A tryptophan set in a loop, next to an arginine, is the most distinctive residue of this site on a eukaryotic D-aminoacyl-tRNA deacylase, an enzyme that removes D-amino acids from mischarged tRNAs. The site also takes in a strand of alternating polar and hydrophobic residues and several helical positions. Nothing here rests on binding measurements, as every structure and outcome is a computed prediction.

Target sequence: MKAIIQRVSKASVSVNGELISEIAQGLCVLIGIHKDDTPKQREFLVRKILNLRIFVNPSNGKRWDKSAKDLNLEILCISQFTLYHVIKGNKLDFHLAMSGEQSKEFYHQFLSEIRSQYQSDKVKDGRFGALMEVNITNDGPVTLEIESLADSVSKLQVPNEQEMVESPE

Starting design, a 64-residue minibinder: GYRIYAVIKFKDPEGNDRLILSFADKKNPSKKVEIFIKKEELRKNIDSYIKKYGLKEILYALVQ

Computed backbone of the complex, before any changes:
Amino acid sequence: MKAIIQRVSKASVSVNGELISEIAQGLCVLIGIHKDDTPKQREFLVRKILNLRIFVNPSNGKRWDKSAKDLNLEILCISQFTLYHVIKGNKLDFHLAMSGEQSKEFYHQFLSEIRSQYQSDKVKDGRFGALMEVNITNDGPVTLEIESLADSVSKLQVPNEQEMVESPE
Amino acid sequence: GYRIYAVIKFKDPEGNDRLILSFADKKNPSKKVEIFIKKEELRKNIDSYIKKYGLKEILYALVQ
Repeated sequence: MKAIIQRVSKASVSVNGELISEIAQGLCVLIGIHKDDTPKQREFLVRKILNLRIFVNPSNGKRWDKSAKDLNLEILCISQFTLYHVIKGNKLDFHLAMSGEQSKEFYHQFLSEIRSQYQSDKVKDGRFGALMEVNITNDGPVTLEIESLADSVSKLQVPNEQEMVESPE
Repeated sequence: GYRIYAVIKFKDPEGNDRLILSFADKKNPSKKVEIFIKKEELRKNIDSYIKKYGLKEILYALVQ
């Protein structure tokens, strides 16, 4: 399971020109779900999104001191299956991404879990599977890429590059 | 031996590429180790990290 986390001063999601969700200061989080993800990967990401100390402490100016949860900030979550891409030349392949209805259910459980560990009104959502216009004002910028590896990924066998690549010269 | 189960990458305020690498012991998966390191420092000391955590795990970390 992957997250791209951006520290924002504001962010919003629109679909067909209609505003779906918006936040002020907080986090904009893009979520990718691997086909072999279990609740274990979800639980890891929920904890990191809420508790990573990526904000300035407003009382003393100390950097990297406070979490989104510590400062009672908003979180905008957006499902993004393209985070599980494989690049083959100039082509993209998404066979590692969890399939449609399964990923929709997994994503809803992710939202439910993050809301239960935080505040339901502080966690905003896009529209799963829609073409979304995402507007982001970065604060920093500060961008984090988090992956909680599915067991199949953590047991990766390195491809034999010499068997797959022939140099004619 | 160890298995890598999570990676966090970010730029710190000084502009350095940093990694947080999470490992679980293969024999006792409840035994977990987290390391906080600059990516450059991981490359500079790669042999010692490979010896401790495994080639496959460290190569995965370095391509992040």

The binder's first strand pairs with the target through backbone hydrogen bonds from Y5, V7 and K9 to target L149, E147 and E145, respectively. Each variant is made from, and compared with, the baseline, meaning the best design up to that point.

Mutating Y to R at position 60, in the binder's second helix, is predicted to diminish binding. Y60 hydrogen bonds to target E147 and rests against L149, whereas the arginine variant cannot be placed reliably on the target. Arginine could in principle pair with the glutamate, so the result suggests that the aromatic ring matters. Y60 stays.

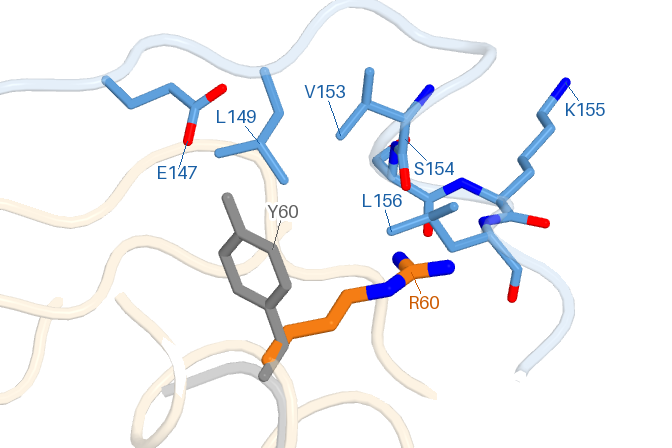
Y to R at position 60, overlaid on the baseline pose, with the old side chain gray, the new one orange and target residues, including E147, L149 and V153, blue. The close-ups each come from a single predicted structure, whose polar contacts are dashed; only those that persist from model to model count as bonds in the text.

With R to W at position 3, predicted affinity decreases. Binder R3, in the first strand, lies against target S154, and no dependable binding mode emerges for the variant. A bulky, uncharged indole may suit this polar spot less well than a flexible arginine, which is retained.

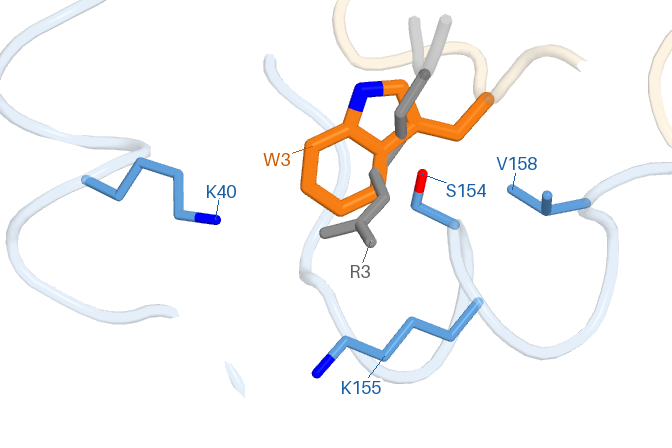
R to W at position 3, with target K40, S154, K155 and V158.

The variant with I to M at position 8 is inferior by the score. From the binder's first strand, I8 nestles against target K48, L52 and I146; with methionine, the placement of the binder becomes uncertain. Branched isoleucine favors strand geometry and probably fits this largely hydrophobic patch better than a longer, more mobile chain. The baseline keeps I8.

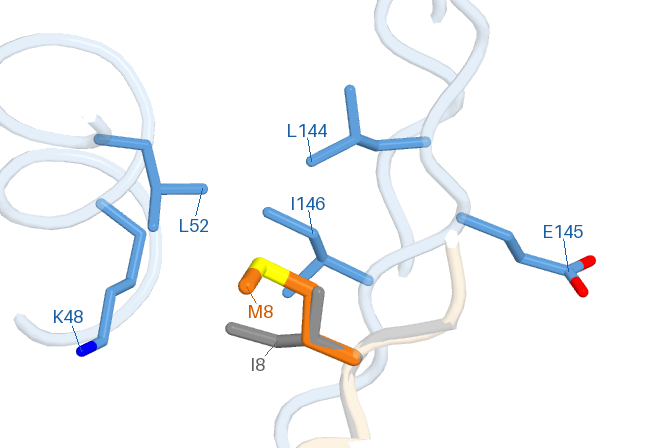
I to M at position 8, overlaid on the baseline pose, with target K48, L52 and I146.

The modelled interaction gets weaker with Q to Y at position 64, the binder's C-terminal residue. Glutamine only grazes target E147, yet the tyrosine variant has no well-defined position on the target. So slight a contact does not explain the loss, and the mutation is dropped.

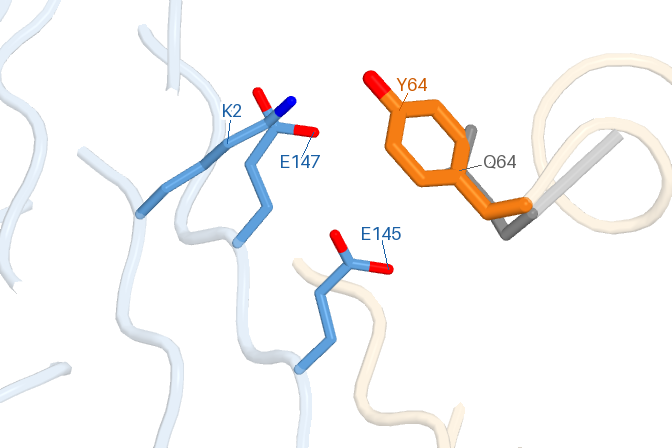
Q to Y at position 64, overlaid on the baseline pose, with target K2, E145 and E147.

Mutating P to D at position 13 is predicted to boost binding. In this binder loop, proline simply leans on target W64. Aspartate keeps that contact, hydrogen bonds to W64 and lies against target R63, forming a salt bridge. A short acidic side chain appears to complement both the tryptophan and its positively charged neighbor. This variant becomes the baseline.

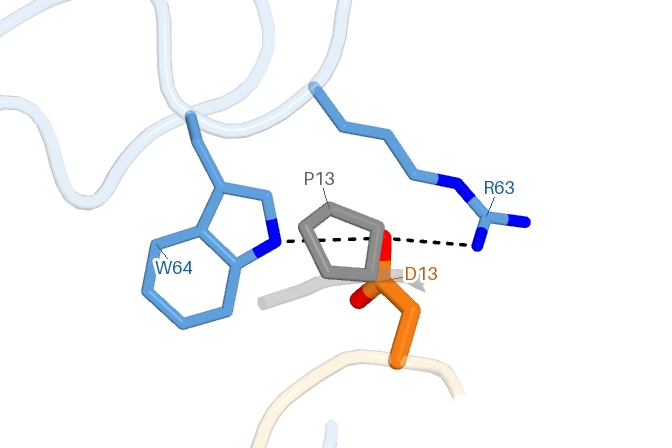
P to D at position 13, with target R63 and W64.

With S to Y at position 22, in the binder's second strand, predicted affinity increases. Serine scarcely reaches target F44, while tyrosine lies against both F44 and K48 and hydrogen bonds to the lysine. Binder E34 loses its salt bridge with K48, but the added ring packing and hydrogen bond seem to outweigh that cost. Y22 is carried forward.

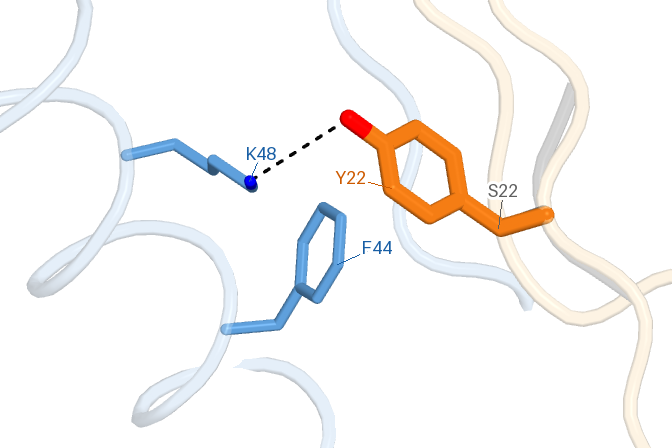
S to Y at position 22, with target F44 and K48.

The variant carrying D to R at position 13 is predicted to bind more weakly. The salt bridge to target R63 and hydrogen bond to W64 give way to glancing contacts, plausibly because the two arginines repel. The binder also shifts, losing the backbone hydrogen bond from I4 to target S154, the packing of I8 against target L52 and the hydrogen bond from Y60 to target E147. D13 stays.

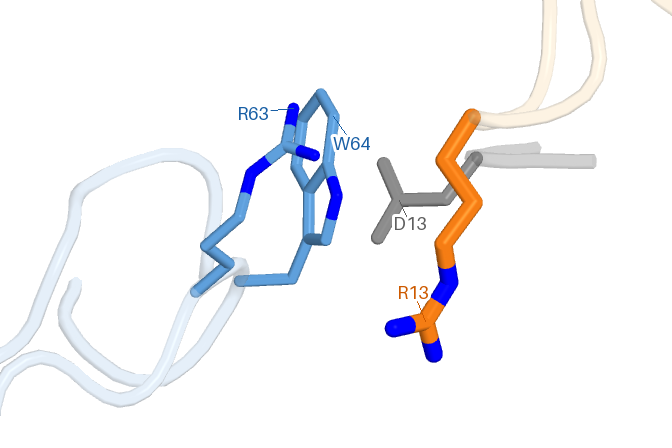
D to R at position 13, with target R63 and W64.

A variant combining I to L at position 4, V to R at position 7 and L to K at position 55 is superior by the score. In the binder's first strand, position 4 trades a backbone hydrogen bond to target S154 for a faint contact with L149. Binder R7 preserves the backbone pairing with target E147 and adds a salt bridge to it. In the second helix, where leucine has no lasting contact, K55 meets target E161 in a salt bridge, and Y60 gains packing against target V153. Positive charges facing glutamates offer a plausible explanation, though no single mutation can be credited. All three enter the baseline.

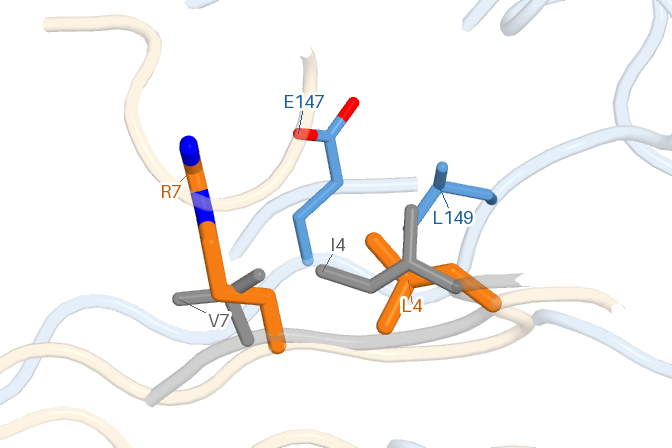
V to R at position 7 and I to L at position 4, with target E147 and L149.

When D to M at position 13, Y to W at position 22 and R to E at position 43 are made together, the modelled interaction gets much weaker. Binder M13 merely brushes target R63 and W64, without the salt bridge or hydrogen bond of aspartate, and binder F10 comes away from W64. Binder W22 still covers target F44 and K48 but lacks the hydrogen bond to the lysine. Position 43, in the first helix, has no persistent target contact in either form. The lost polar interactions are likely contributors, although their shares cannot be separated. None of these mutations is kept.

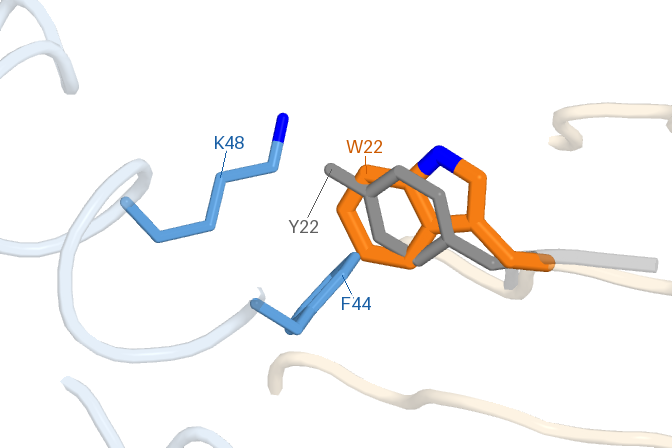
Y to W at position 22, with target F44 and K48.

Mutating K to Y at position 56 leaves predicted affinity about the same. In the current baseline, this second-helix lysine only skims target S154, K155 and V158. Tyrosine settles against target Q157, and binder L4 closes in on target L149, but these contacts apparently add little. K56 remains.

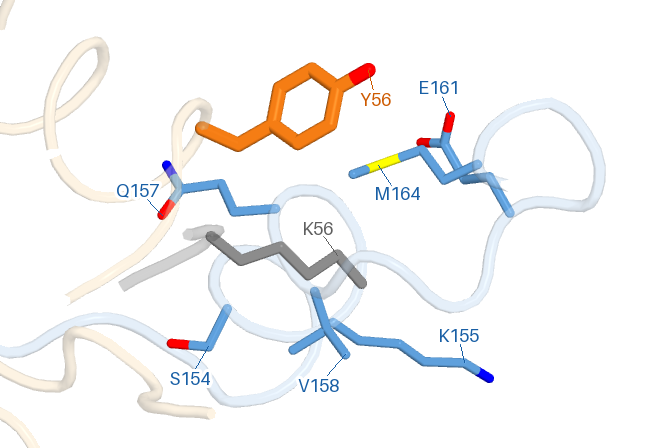
K to Y at position 56, with target S154, K155, Q157 and V158.

The variant with L to V at position 59 is roughly level with the baseline by the score. Leucine reaches from the binder's second helix to target V158, while the shorter valine makes no sustained contact. That hydrophobic contact seems dispensable in this setting, and the baseline keeps L59.

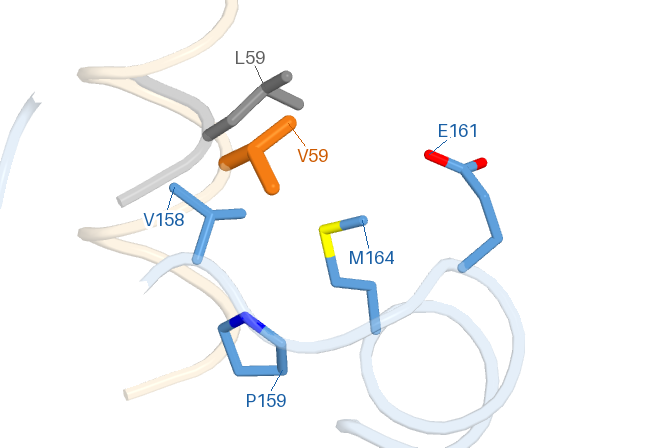
L to V at position 59, with target V158, P159, E161 and M164.

With L to M at position 4, the modelled interaction is essentially unchanged. Binder L4 lightly touches target L149, and methionine makes similarly slight contact with L149 and S154 as the binder shifts. Neither side chain engages firmly, which may explain the tolerance. L4 is retained.

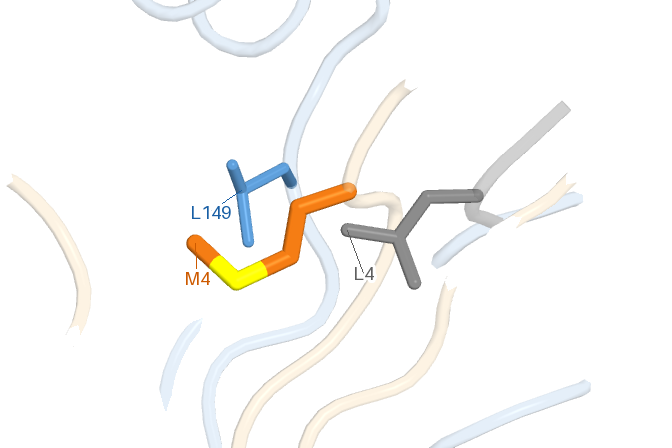
L to M at position 4, with target L149.

Mutating A to G at position 6 is predicted to have little effect on binding. The alanine methyl group, on the binder's first strand, sits against target F44, whereas glycine only grazes F44 and E147. The binder repositions, bringing L4 against target L149 and K56 against target S154, which may offset the loss. A6 stays.

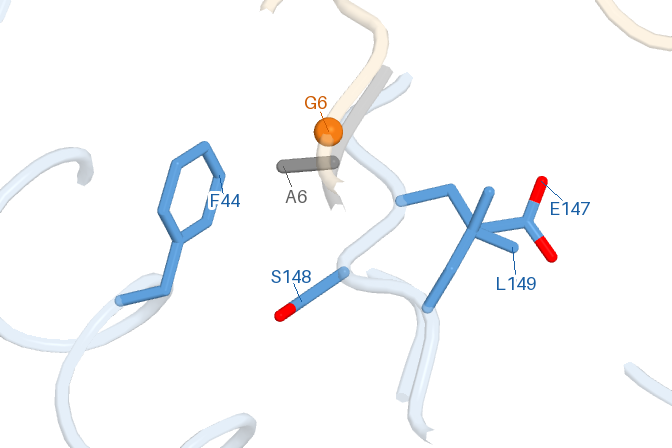
A to G at position 6, with target F44, E147, S148 and L149.

Predicted affinity holds about steady with K to H at position 55. Histidine gives up the packing and salt bridge that lysine makes with target E161, while binder L4 gains contact with target L149. The charge pair therefore appears to be minor or readily compensated. The baseline is unchanged.

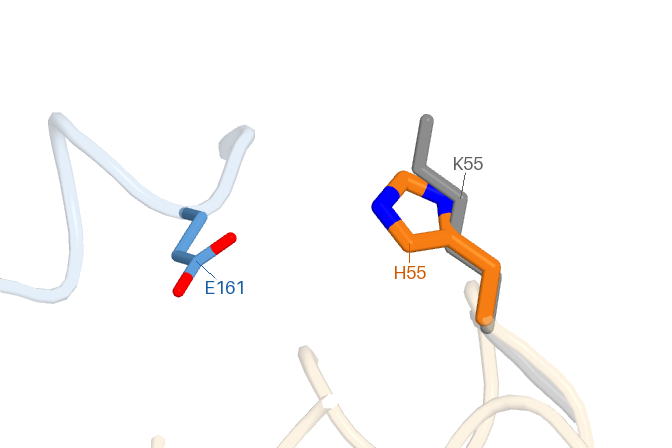
K to H at position 55, with target E161.

The variant with R to K at position 43 is predicted to bind about as tightly as the baseline. Arginine in the binder's first helix has no stable partner on the target, and lysine just brushes target P168. Elsewhere, binder R3 gains a salt bridge with target D151 and binder L4 meets target L149, without evident benefit. R43 is kept.

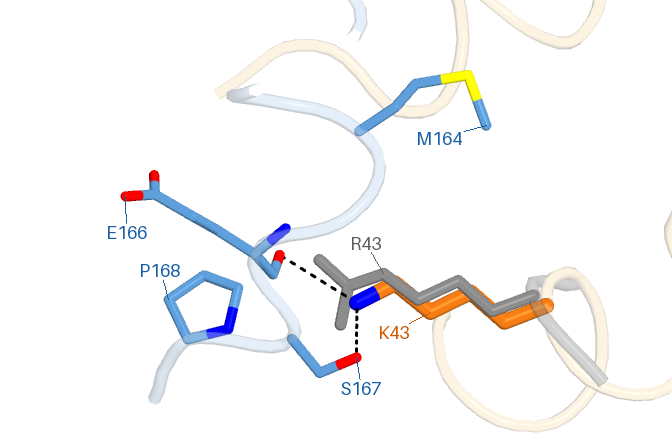
R to K at position 43, with target M164, E166, S167 and P168.

Mutating K to S at position 55 makes no clear difference to the score. Serine loses the contact with target E161, and the binder moves so that L4 rests on target L149 and R3 approaches the like charge of target K155. As with histidine, the salt bridge at this position looks nonessential. K55 remains in the baseline.

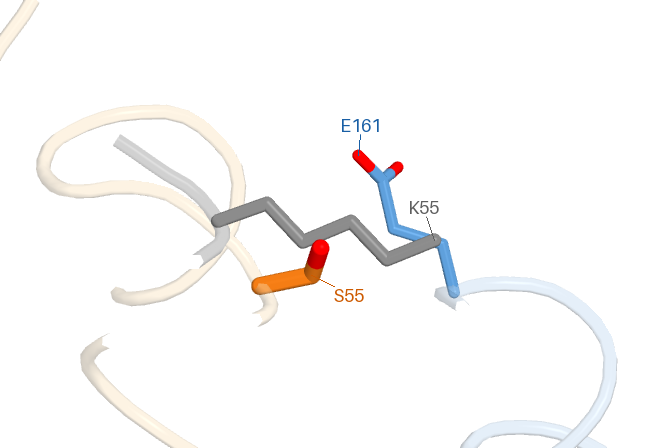
K to S at position 55, with target E161.

With V to Y at position 63, the modelled interaction gets stronger. Valine, at the end of the binder's second helix, has no lasting target contact, whereas tyrosine reaches target M164. Aromatic rings pack well against methionine, making this the likely source of the gain. Binder L4 also settles on target L149, but that contact appears in several neutral variants too. Y63 joins the baseline.

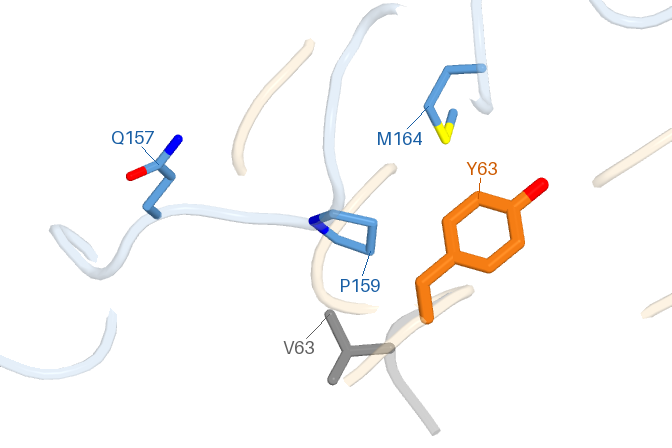
V to Y at position 63, with target Q157, P159 and M164.

Mutating A to L at position 6 is predicted to diminish binding. Alanine contacts target F44, while leucine presses against target K48 and S148 instead, and binder Y22 loses its packing with F44. Since glycine is tolerated here, the likely problem is excess bulk that disturbs the neighboring aromatic contact. A6 is retained.

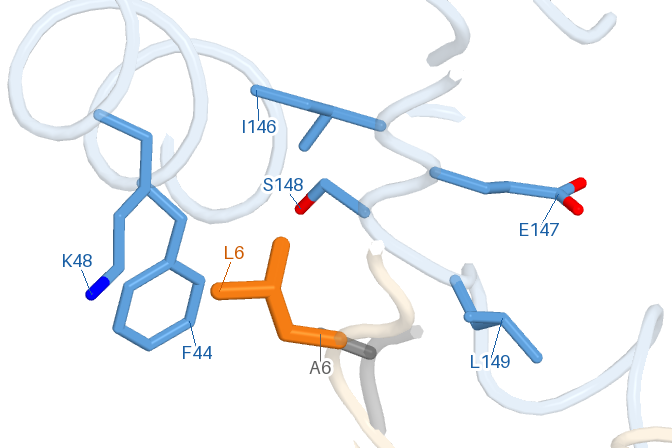
A to L at position 6, with target F44, K48 and S148.

The variant with I to L at position 46 is comparable to the baseline by the score. Neither residue makes sustained target contact from the binder's first helix, consistent with a conservative exchange outside the interface. The mutation is not carried forward.

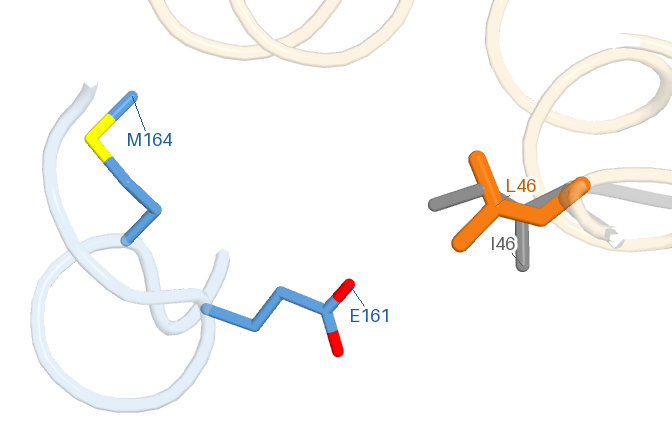
I to L at position 46, with target E161 and M164.

The best design overall carries I to L at position 4, V to R at position 7, P to D at position 13, S to Y at position 22, L to K at position 55 and V to Y at position 63. It is far superior to the starting design by the score, and its interface is predicted with confidence.

Final sequence: GYRLYARIKFKDDEGNDRLILYFADKKNPSKKVEIFIKKEELRKNIDSYIKKYGKKEILYALYQ

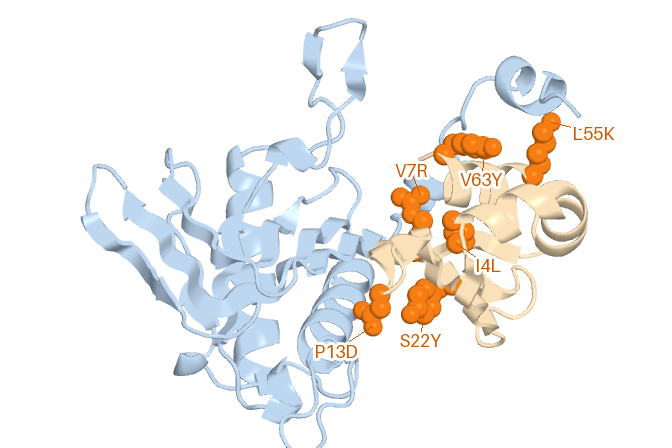
The whole final complex, with the target pale blue, the binder pale orange and side chains that differ from the start as orange spheres.

For this target, the predictions favor a binder strand that pairs with the backbone of target E145, E147 and L149. Along it, basic R7 and K9 face the glutamates, although the contribution of neither is isolated. Branched, hydrophobic I8 fits against target L52 and I146, F10 meets target W64 and L144, and R3 engages target D151 and S154. Binder position 6 is best kept small.

Around that strand, the predictions favor aspartate at binder position 13 for target R63 and W64, together with tyrosines at position 22 for target F44 and K48, at position 60 for target E147, L149 and V153, and at position 63 for target M164. Binder positions 4, 43, 46, 55, 56 and 59 tolerate the single mutations examined. The choices to avoid, on the computed evidence, are arginine at position 13 or 60, methionine at position 8, bulky replacements at positions 3, 6 and 64, and giving up the polar interactions of positions 13 and 22 together.